# A nanobody against an Aquimarina DUF1801 protein

Let us begin with a phenylalanine. It sits on a helix of our target, a DUF1801 domain-containing protein from Aquimarina, offering a greasy ring in a site rich in acidic side chains.

Here is the target: MNPVETYIFEQSENKQQILTFFHDLFVNQYGLTANIKWKIPTYYGKTWVTYLNPDKKKDGIHVCFVRGNELSEKHSILKAEGRKMVKSMYVDSLDKIPYEQFIDCIKEAITLDKTVKYKAPNSKK

And here is our starting nanobody: QVQLQESGGGLVQPGGSLRLSCAASGFISSIFLARWYRQAPGEEREFVAFIIIRSGSTNYADSVKGRFTISRDNGKNTLYLQMNSLKPEDTAVYFCVANARRRRASWGQGTQVTVSS

Backbone model:
């Protein structure tokens, strides 16, 4: 059994539907490799591209881009919220996903991963 | 387990139309999301359209928007893709995909669509 699928099946019905949508999009459309790291679903191309972080209190999912700071500033659906690198979008319903804008984000993030060398800031100083 | 069977593919001239069908059987009552994907030889799999079963909300890839329409029947056990104004770049194997609660995604076997003069 795939550990990410097991993780998703353990979530609330609403979270499961949102997680399933993004998991399917990342894996089956964009060929990203899925894993569980730090107790959340993580998705990789050459490097870590995106992850799905269920909110601990609300019934929704933070869809996070690791190199959010390197993405075009035009992606208004992504918020840094004081973070140096990561930008994210909060989703609490499949009906509220701004799909066209999100597809622009994921396409750019995958292109970034393939074409621009990742320079990790020192995550442990 | 949900089982999916696509039909309606074939050869069509540019500018023509086809309607794909996807019949679902098995444990269909928990399906909450259905999609069409396509894959041309040597290409990555491409999202085409989805429908959220409960609300009926739909979305489309930019490459097909305005030309393709995803829909379902009253029994909600058959999914359709109406493809109009077909172009050679729409040539691909088209897959129906369904997500059911607490189950892996179910994939159909695919149906070939070829747009050629």
């Amino acid at each position: 059994m795939n550990p990410v699928e097991t993780y998703i099946f353990e979530q609330s019905e609403n979270k499961q539907q949102i997680l399933t949508f993004f998991h399917d999009l990342f894996v089956n459309q964009y060929g990203l490799t899925a894993n569980i790291k730090w107790k959340i679903p993580t998705y990789y191309g050459k490097t870590w591209v995106t992850y799905l972080n269920p909110d601990k209190k609300k019934d929704g999912i933070h869809v996070c881009f690791v190199r959010g700071n390197e993405l075009s500033e035009k992606h208004s659906i992504l918020k840094a919220e004081g973070r140096k690198m990561v930008k994210s979008m909060y989703v609490d319903s499949l009906d509220k996903i701004p799909y066209e804008q999100f597809i622009d984000c994921i396409k750019e993030a995958i292109t970034l991963d393939k074409t621009v060398k990742y320079k990790a800031p020192n995550s442990k100083k | 387990q949900v089982q999916l069977q696509e039909s309606g593919g074939g050869l069509v001239q540019p500018g023509g139309s086809l309607r794909l069908s996807c019949a679902a059987s098995g444990f269909i009552s928990s399906i909450f999301l259905a999609r069409w994907y396509r894959q041309a030889p040597g290409e990555e799999r491409e999202f085409v359209a989805f429908i959220i079963i409960r609300s009926g909300s739909t979305n489309y890839a930019d490459s097909v928007k305005g030309r393709f329409t995803i829909s379902r029947d009253n029994g909600k056990n058959t999914l359709y893709l109406q493809m109009n104004s077909l172009k050679p770049e729409d040539t691909a194997v088209y897959f129906c995909v369904a997500n059911a609660r607490r189950r892996r995604a179910s994939w159909g076997q695919g149906t070939q669509v070829t747009v050629s003069s």

We number both chains sequentially, without an antibody numbering scheme. Every structure and binding effect here is inferred by computation, and none is observed experimentally.

That phenylalanine is target F21, covered by binder L33 and F50. A helical turn away, target D24 meets binder R35 and Y37. The binder's CDR2 reaches the target loop carrying L94 and D95, while CDR3 lies near target E5, F9 and E13. We compare each candidate with the best design so far, which we call the reference. All replacements are in the binder.

Candidate 1. Predicted binding after I52→L deteriorates sharply. In CDR2, I52 rests against target L94, but with leucine the complex cannot be modelled reliably. The side chains differ only in branching, and the contacts do not explain so large an effect. We keep the starting design.

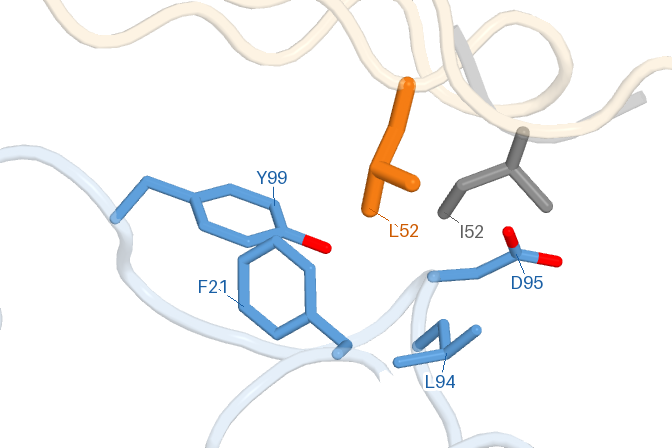
I52→L near target F21, L94, D95 and Y99, with the old side chain gray, the new one orange and target residues blue. In every panel, a dashed line is a polar contact in that particular model; only those that persist from model to model count as bonds in the text.

Candidate 2. Relative to the reference, R103→Q is predicted to bind far worse. This CDR3 arginine only grazes target F9, yet the glutamine variant finds no dependable placement. So light a contact gives us no explanation, and R103 stays.

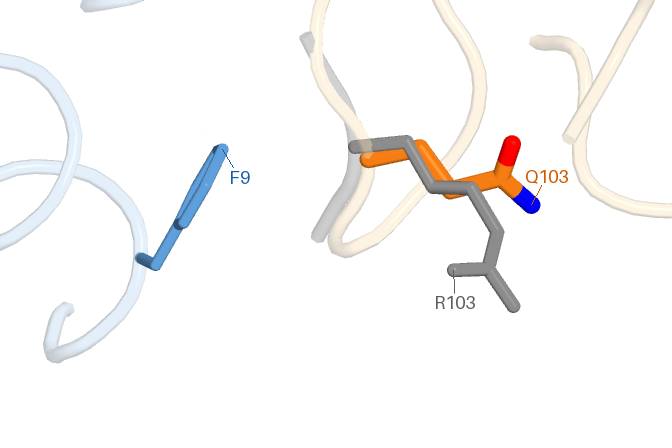
R103→Q near target F9, with the variant laid onto the earlier design's pose.

Candidate 3. Introduced into this binder, F32→V is a large setback for computed binding. The CDR1 ring spans target Q17, T20 and L94, linking helix and loop. With valine, no trustworthy complex emerges, perhaps because it is too short to bridge them. We keep F32.

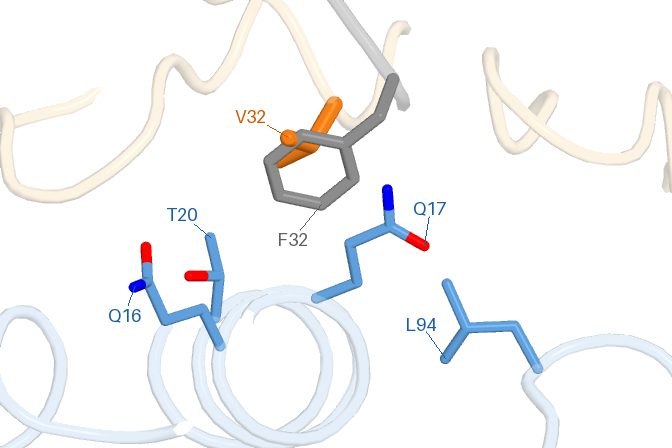
F32→V beside target Q16, Q17, T20 and L94.

Candidate 4. If we make the replacement R101→L, the binder is expected to hold the target more strongly. In CDR3, arginine lies against target E13 without forming a salt bridge. Leucine keeps that contact and adds target Q16 and Q17. Polar side chains have nonpolar stems, and leucine plausibly fits against these better. This becomes our reference.

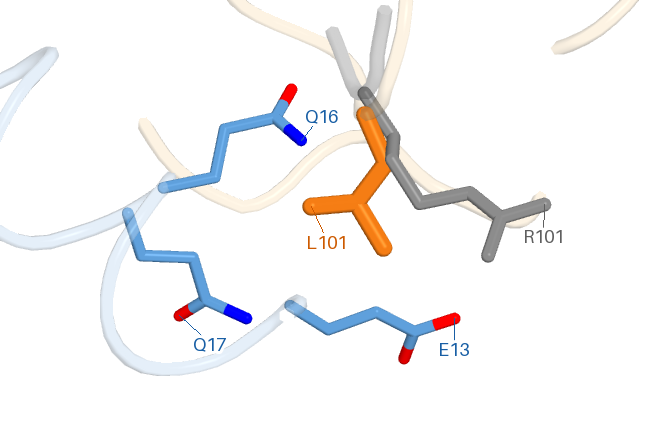
R101→L beside target E13, Q16 and Q17.

Candidate 5. The variant with F32→L and N59→S, modelled with the target, seems a much weaker binder. The replacements remove the ring over target Q17, T20 and L94, and shorten a CDR2 residue that touches target Y99. The complex becomes too uncertain to read, and we cannot divide the blame. Neither is kept.

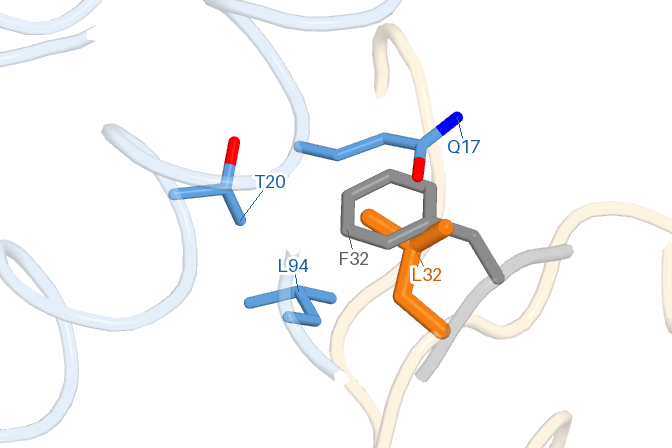
F32→L beside target Q17, T20 and L94.

Candidate 6. Computed binding after F32→I falls steeply. Again we lose the ring between target helix and loop, and again no reliable complex appears. Isoleucine is thoroughly hydrophobic, so this spot probably asks for phenylalanine's reach or flat shape as well. The reference stands.

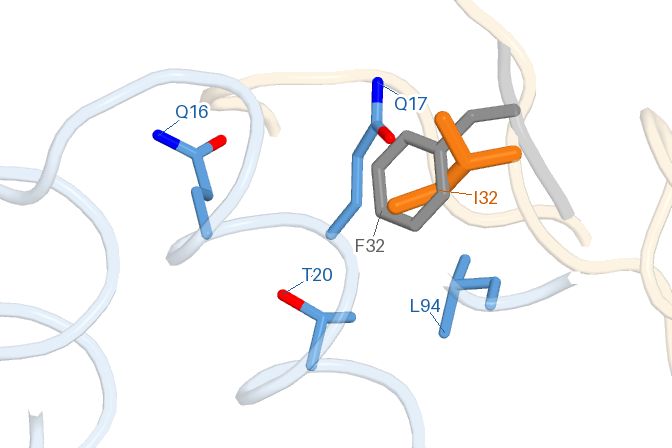
F32→I beside target Q16, Q17, T20 and L94.

Candidate 7. Against the reference, R102→G is predicted to bind far worse. The backbone of this CDR3 arginine hydrogen-bonds to target Q16. Glycine makes no lasting contact, and the binder shifts. Glycine still has a backbone, of course, so its flexibility may be unsettling the loop. R102 stays.

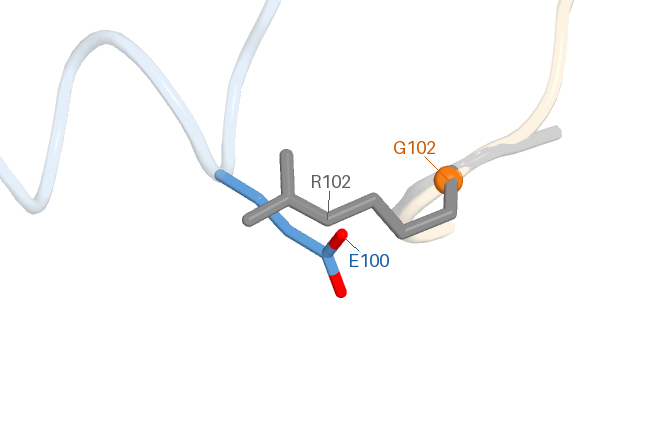
R102→G with target E100, the old binder laid onto the new pose.

Candidate 8. Together, R35→V and F50→Y are a neutral change for predicted binding. In CDR1, valine gives up the salt bridge to target D24 and touches target Y99. In CDR2, tyrosine keeps phenylalanine's contacts with target F21 and Y99. The binder moves, bringing its F47 against target Y99 and breaking salt bridges to target D95 and K107. Gains and losses may cancel, and we adopt neither replacement.

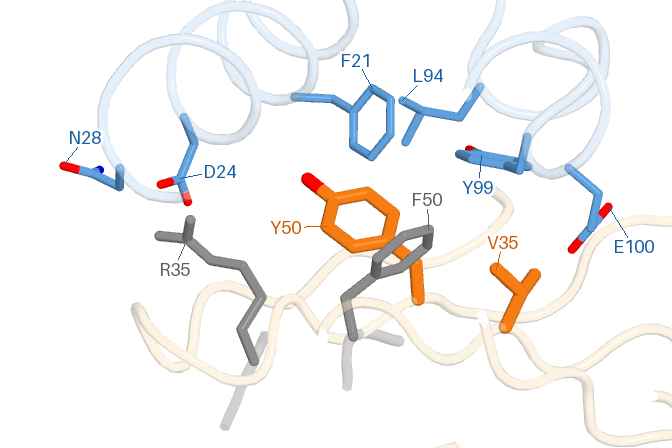
F50→Y and R35→V among target F21, D24, N28, L94, Y99 and E100.

Candidate 9. With N59→V, we expect the binder to hold the target much less strongly. Asparagine lies against target Y99, and valine leaves us without a credible complex. Asparagine's shape or polarity may matter here, although that contact alone cannot tell us. We retain N59.

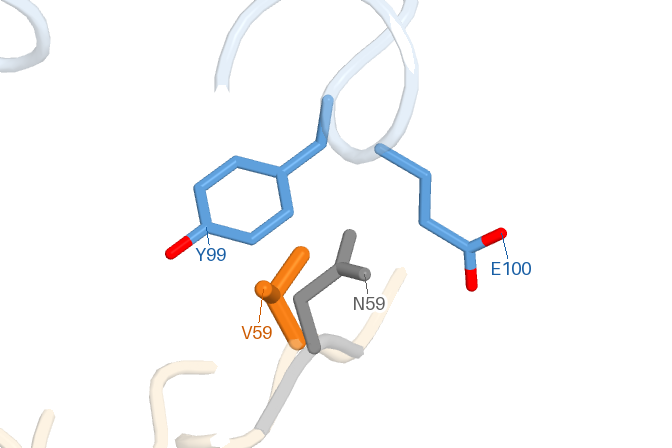
N59→V near target Y99 and E100, with the variant laid onto the earlier design's pose.

Candidate 10. The variant carrying F50→Y and I52→P appears in the model to be a weaker binder. Tyrosine still meets target F21 and Y99, and proline still meets target L94. Around them, framework contacts with target N28, Q29 and Y99 rearrange, and binder R54 loses its salt bridge to target D95. Proline may distort CDR2, but this pairing does not isolate it. The reference is unchanged.

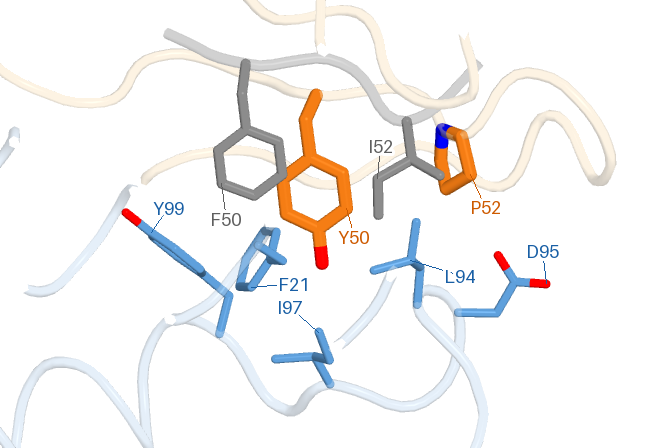
F50→Y and I52→P near target F21, L94, D95, I97 and Y99.

Candidate 11. Predicted binding after L33→Y and I52→L improves. In CDR1, tyrosine keeps leucine's contact with target F21 and extends to target D24, forming a hydrogen bond. That suits a ring tipped with a hydroxyl. Binder L52 now touches target F21 as well as L94. Remember that I52→L alone fared badly in the starting design, so its surroundings seem to matter. We carry both forward, crediting the pair.

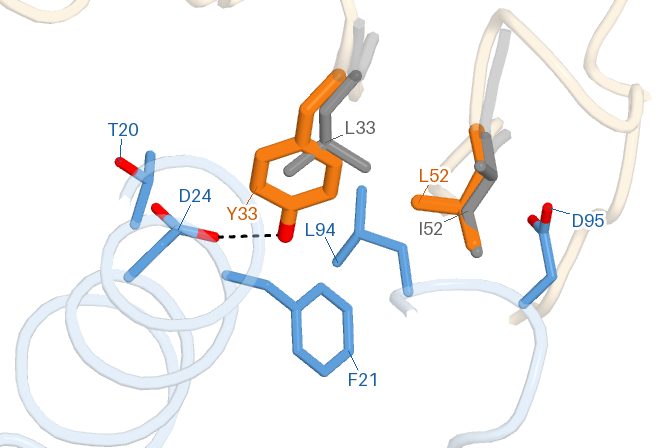
I52→L and L33→Y near target T20, F21, D24, L94 and D95.

Candidate 12. Compared with this new reference, F32→Q is predicted to bind far worse. Glutamine keeps target Q17 but lets go of T20. Elsewhere, hydrogen bonds to target D24 and D95 disappear, and binder K65 approaches the similarly charged target K107. A flexible amide apparently cannot replace the ring either, so F32 remains.

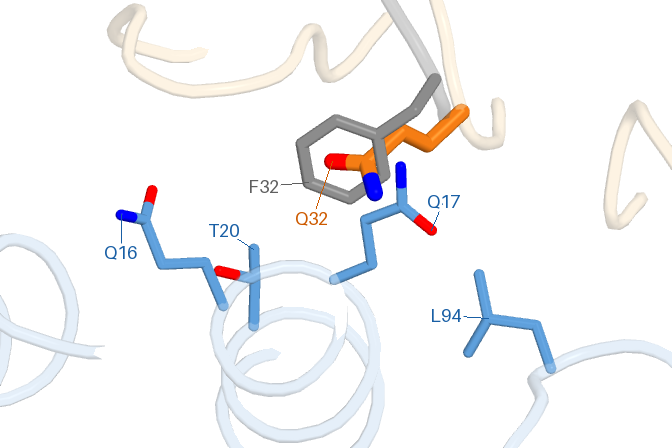
F32→Q beside target Q16, Q17, T20 and L94.

Candidate 13. In this binder, L52→D is a major setback for modelled binding. We lose leucine's contacts with target F21 and L94 and place a negative charge near target D95. Repulsion and lost hydrophobic contact probably both contribute. We keep leucine.

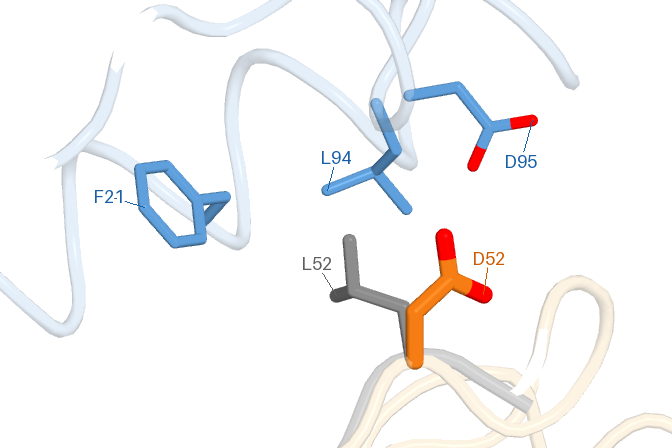
L52→D beside target F21, L94 and D95.

Candidate 14. If we introduce F50→Y alone, the binder is expected to hold the target more strongly. Both rings touch target F21 and Y99, and no new hydrogen bond appears, so the contacts leave the gain unexplained. Notice that the earlier pairings, made on an older reference, showed no such benefit. This candidate becomes the reference.

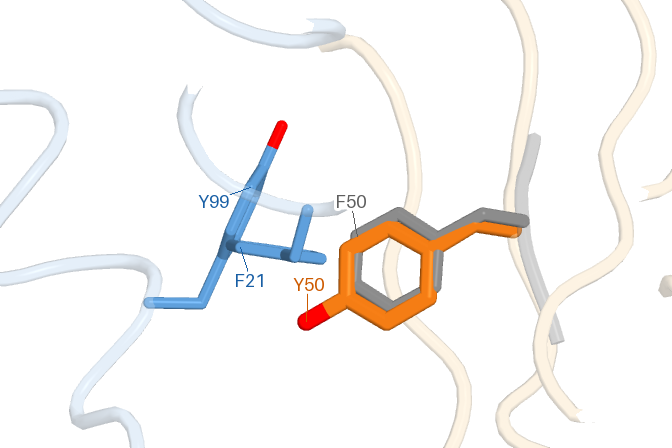
F50→Y beside target F21 and Y99.

Candidate 15. Modelled in complex, the Y33→G variant seems a far weaker binder. Glycine abandons target F21 and D24, hydrogen bond included. Binder L52 and S57 pick up contacts with target D95, which apparently cannot compensate. This supports a real role for Y33 in the model, and we keep it.

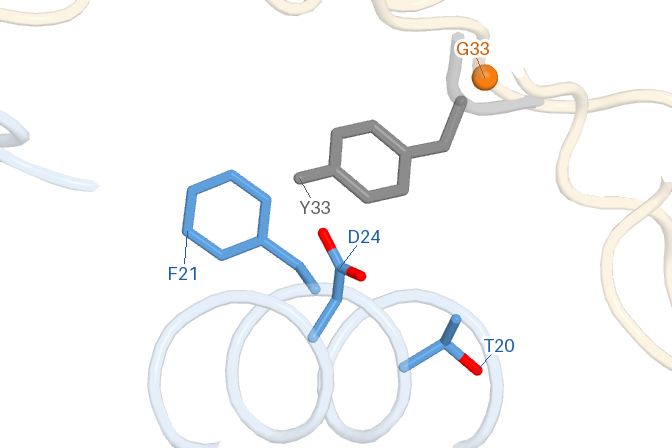
Y33→G beside target T20, F21 and D24.

Candidate 16. Computed binding after R103→L remains comparable. Leucine brushes target F9 just as arginine does, while binder R102 gains contact with target Q16. The charge therefore seems dispensable in this design, and the earlier glutamine result remains unexplained. With no gain, we keep R103.

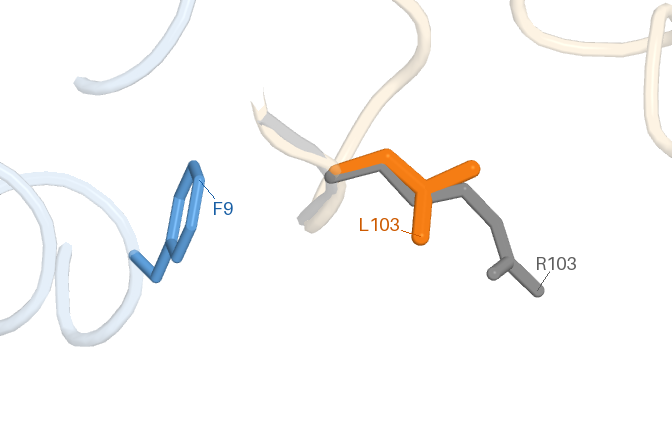
R103→L beside target F9.

Candidate 17. Relative to the reference, Y33→R is predicted to bind far worse. Arginine still touches target F21 and even forms a salt bridge with D24. But the binder shifts, its Y37 loses target D24 and N28, and its D62 loses the salt bridge to target K107. With binder R35 already serving that aspartate, another arginine may crowd the arrangement. Y33 stays.

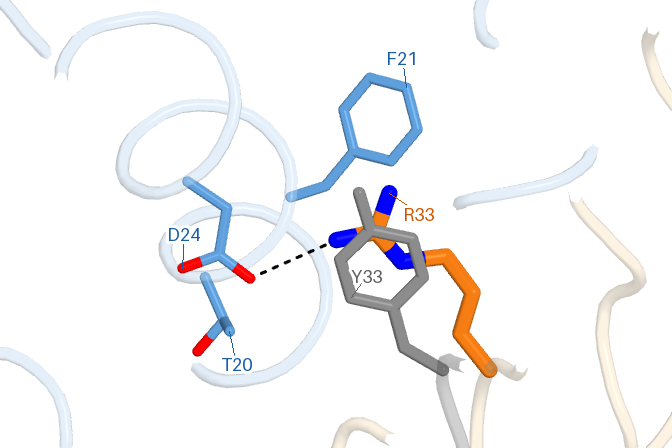
Y33→R beside target T20, F21 and D24.

Candidate 18. Introduced here, R104→G is neutral for predicted binding. This CDR3 arginine lies against target E5 and F9, forming a salt bridge with E5, whereas glycine only skims them. That bridge seems to contribute little, perhaps because water competes for the charges. We keep the reference.

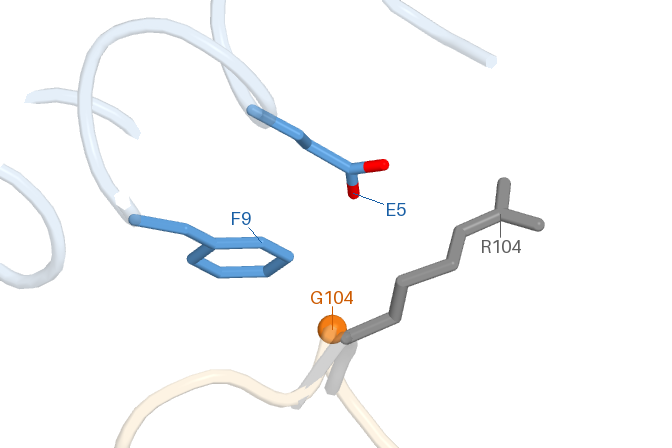
R104→G beside target E5 and F9.

Our best design, then, is candidate 14, carrying L33→Y, F50→Y, I52→L and R101→L. It is predicted to bind far better than the start, with a confidently modelled interface.

Here is its sequence: QVQLQESGGGLVQPGGSLRLSCAASGFISSIFYARWYRQAPGEEREFVAYILIRSGSTNYADSVKGRFTISRDNGKNTLYLQMNSLKPEDTAVYFCVANALRRRASWGQGTQVTVSS

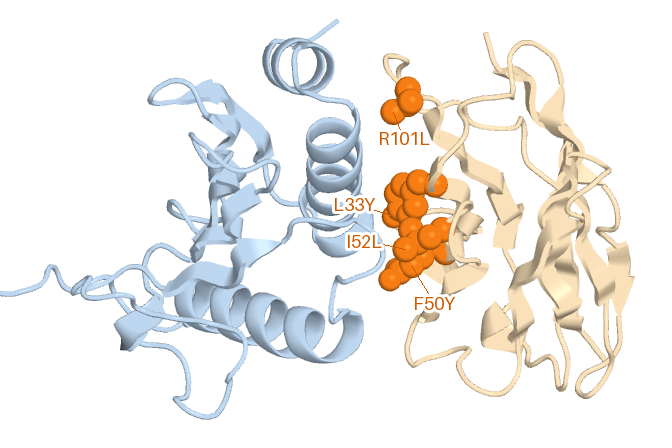
The final complex, with target pale blue, binder pale orange and side chains that differ from the start as orange spheres.

So what does this target want? The predictions favor an aromatic core: binder F32 across target Q17, T20 and L94, binder Y33 reaching target F21 and D24, and binder Y50 against target F21 and Y99. Alongside Y33, they favor leucine at binder position 52, by target L94. Leucine also suits position 101, against target E13 and Q17.

Around that core, the favored design keeps binder R35 and Y37 on target D24, binder N59 by target Y99, and binder R102 holding CDR3 to the target. Binder positions 103 and 104 look more forgiving, though only for some replacements.

The predictions argue against aliphatic or amide substitutes for binder F32, glycine at 33 or 102, valine at 59, and an acid at 52, next to target D95. They also discourage arginine at 33: even on this acidic surface, a new salt bridge can be a poor trade for a ring that fits.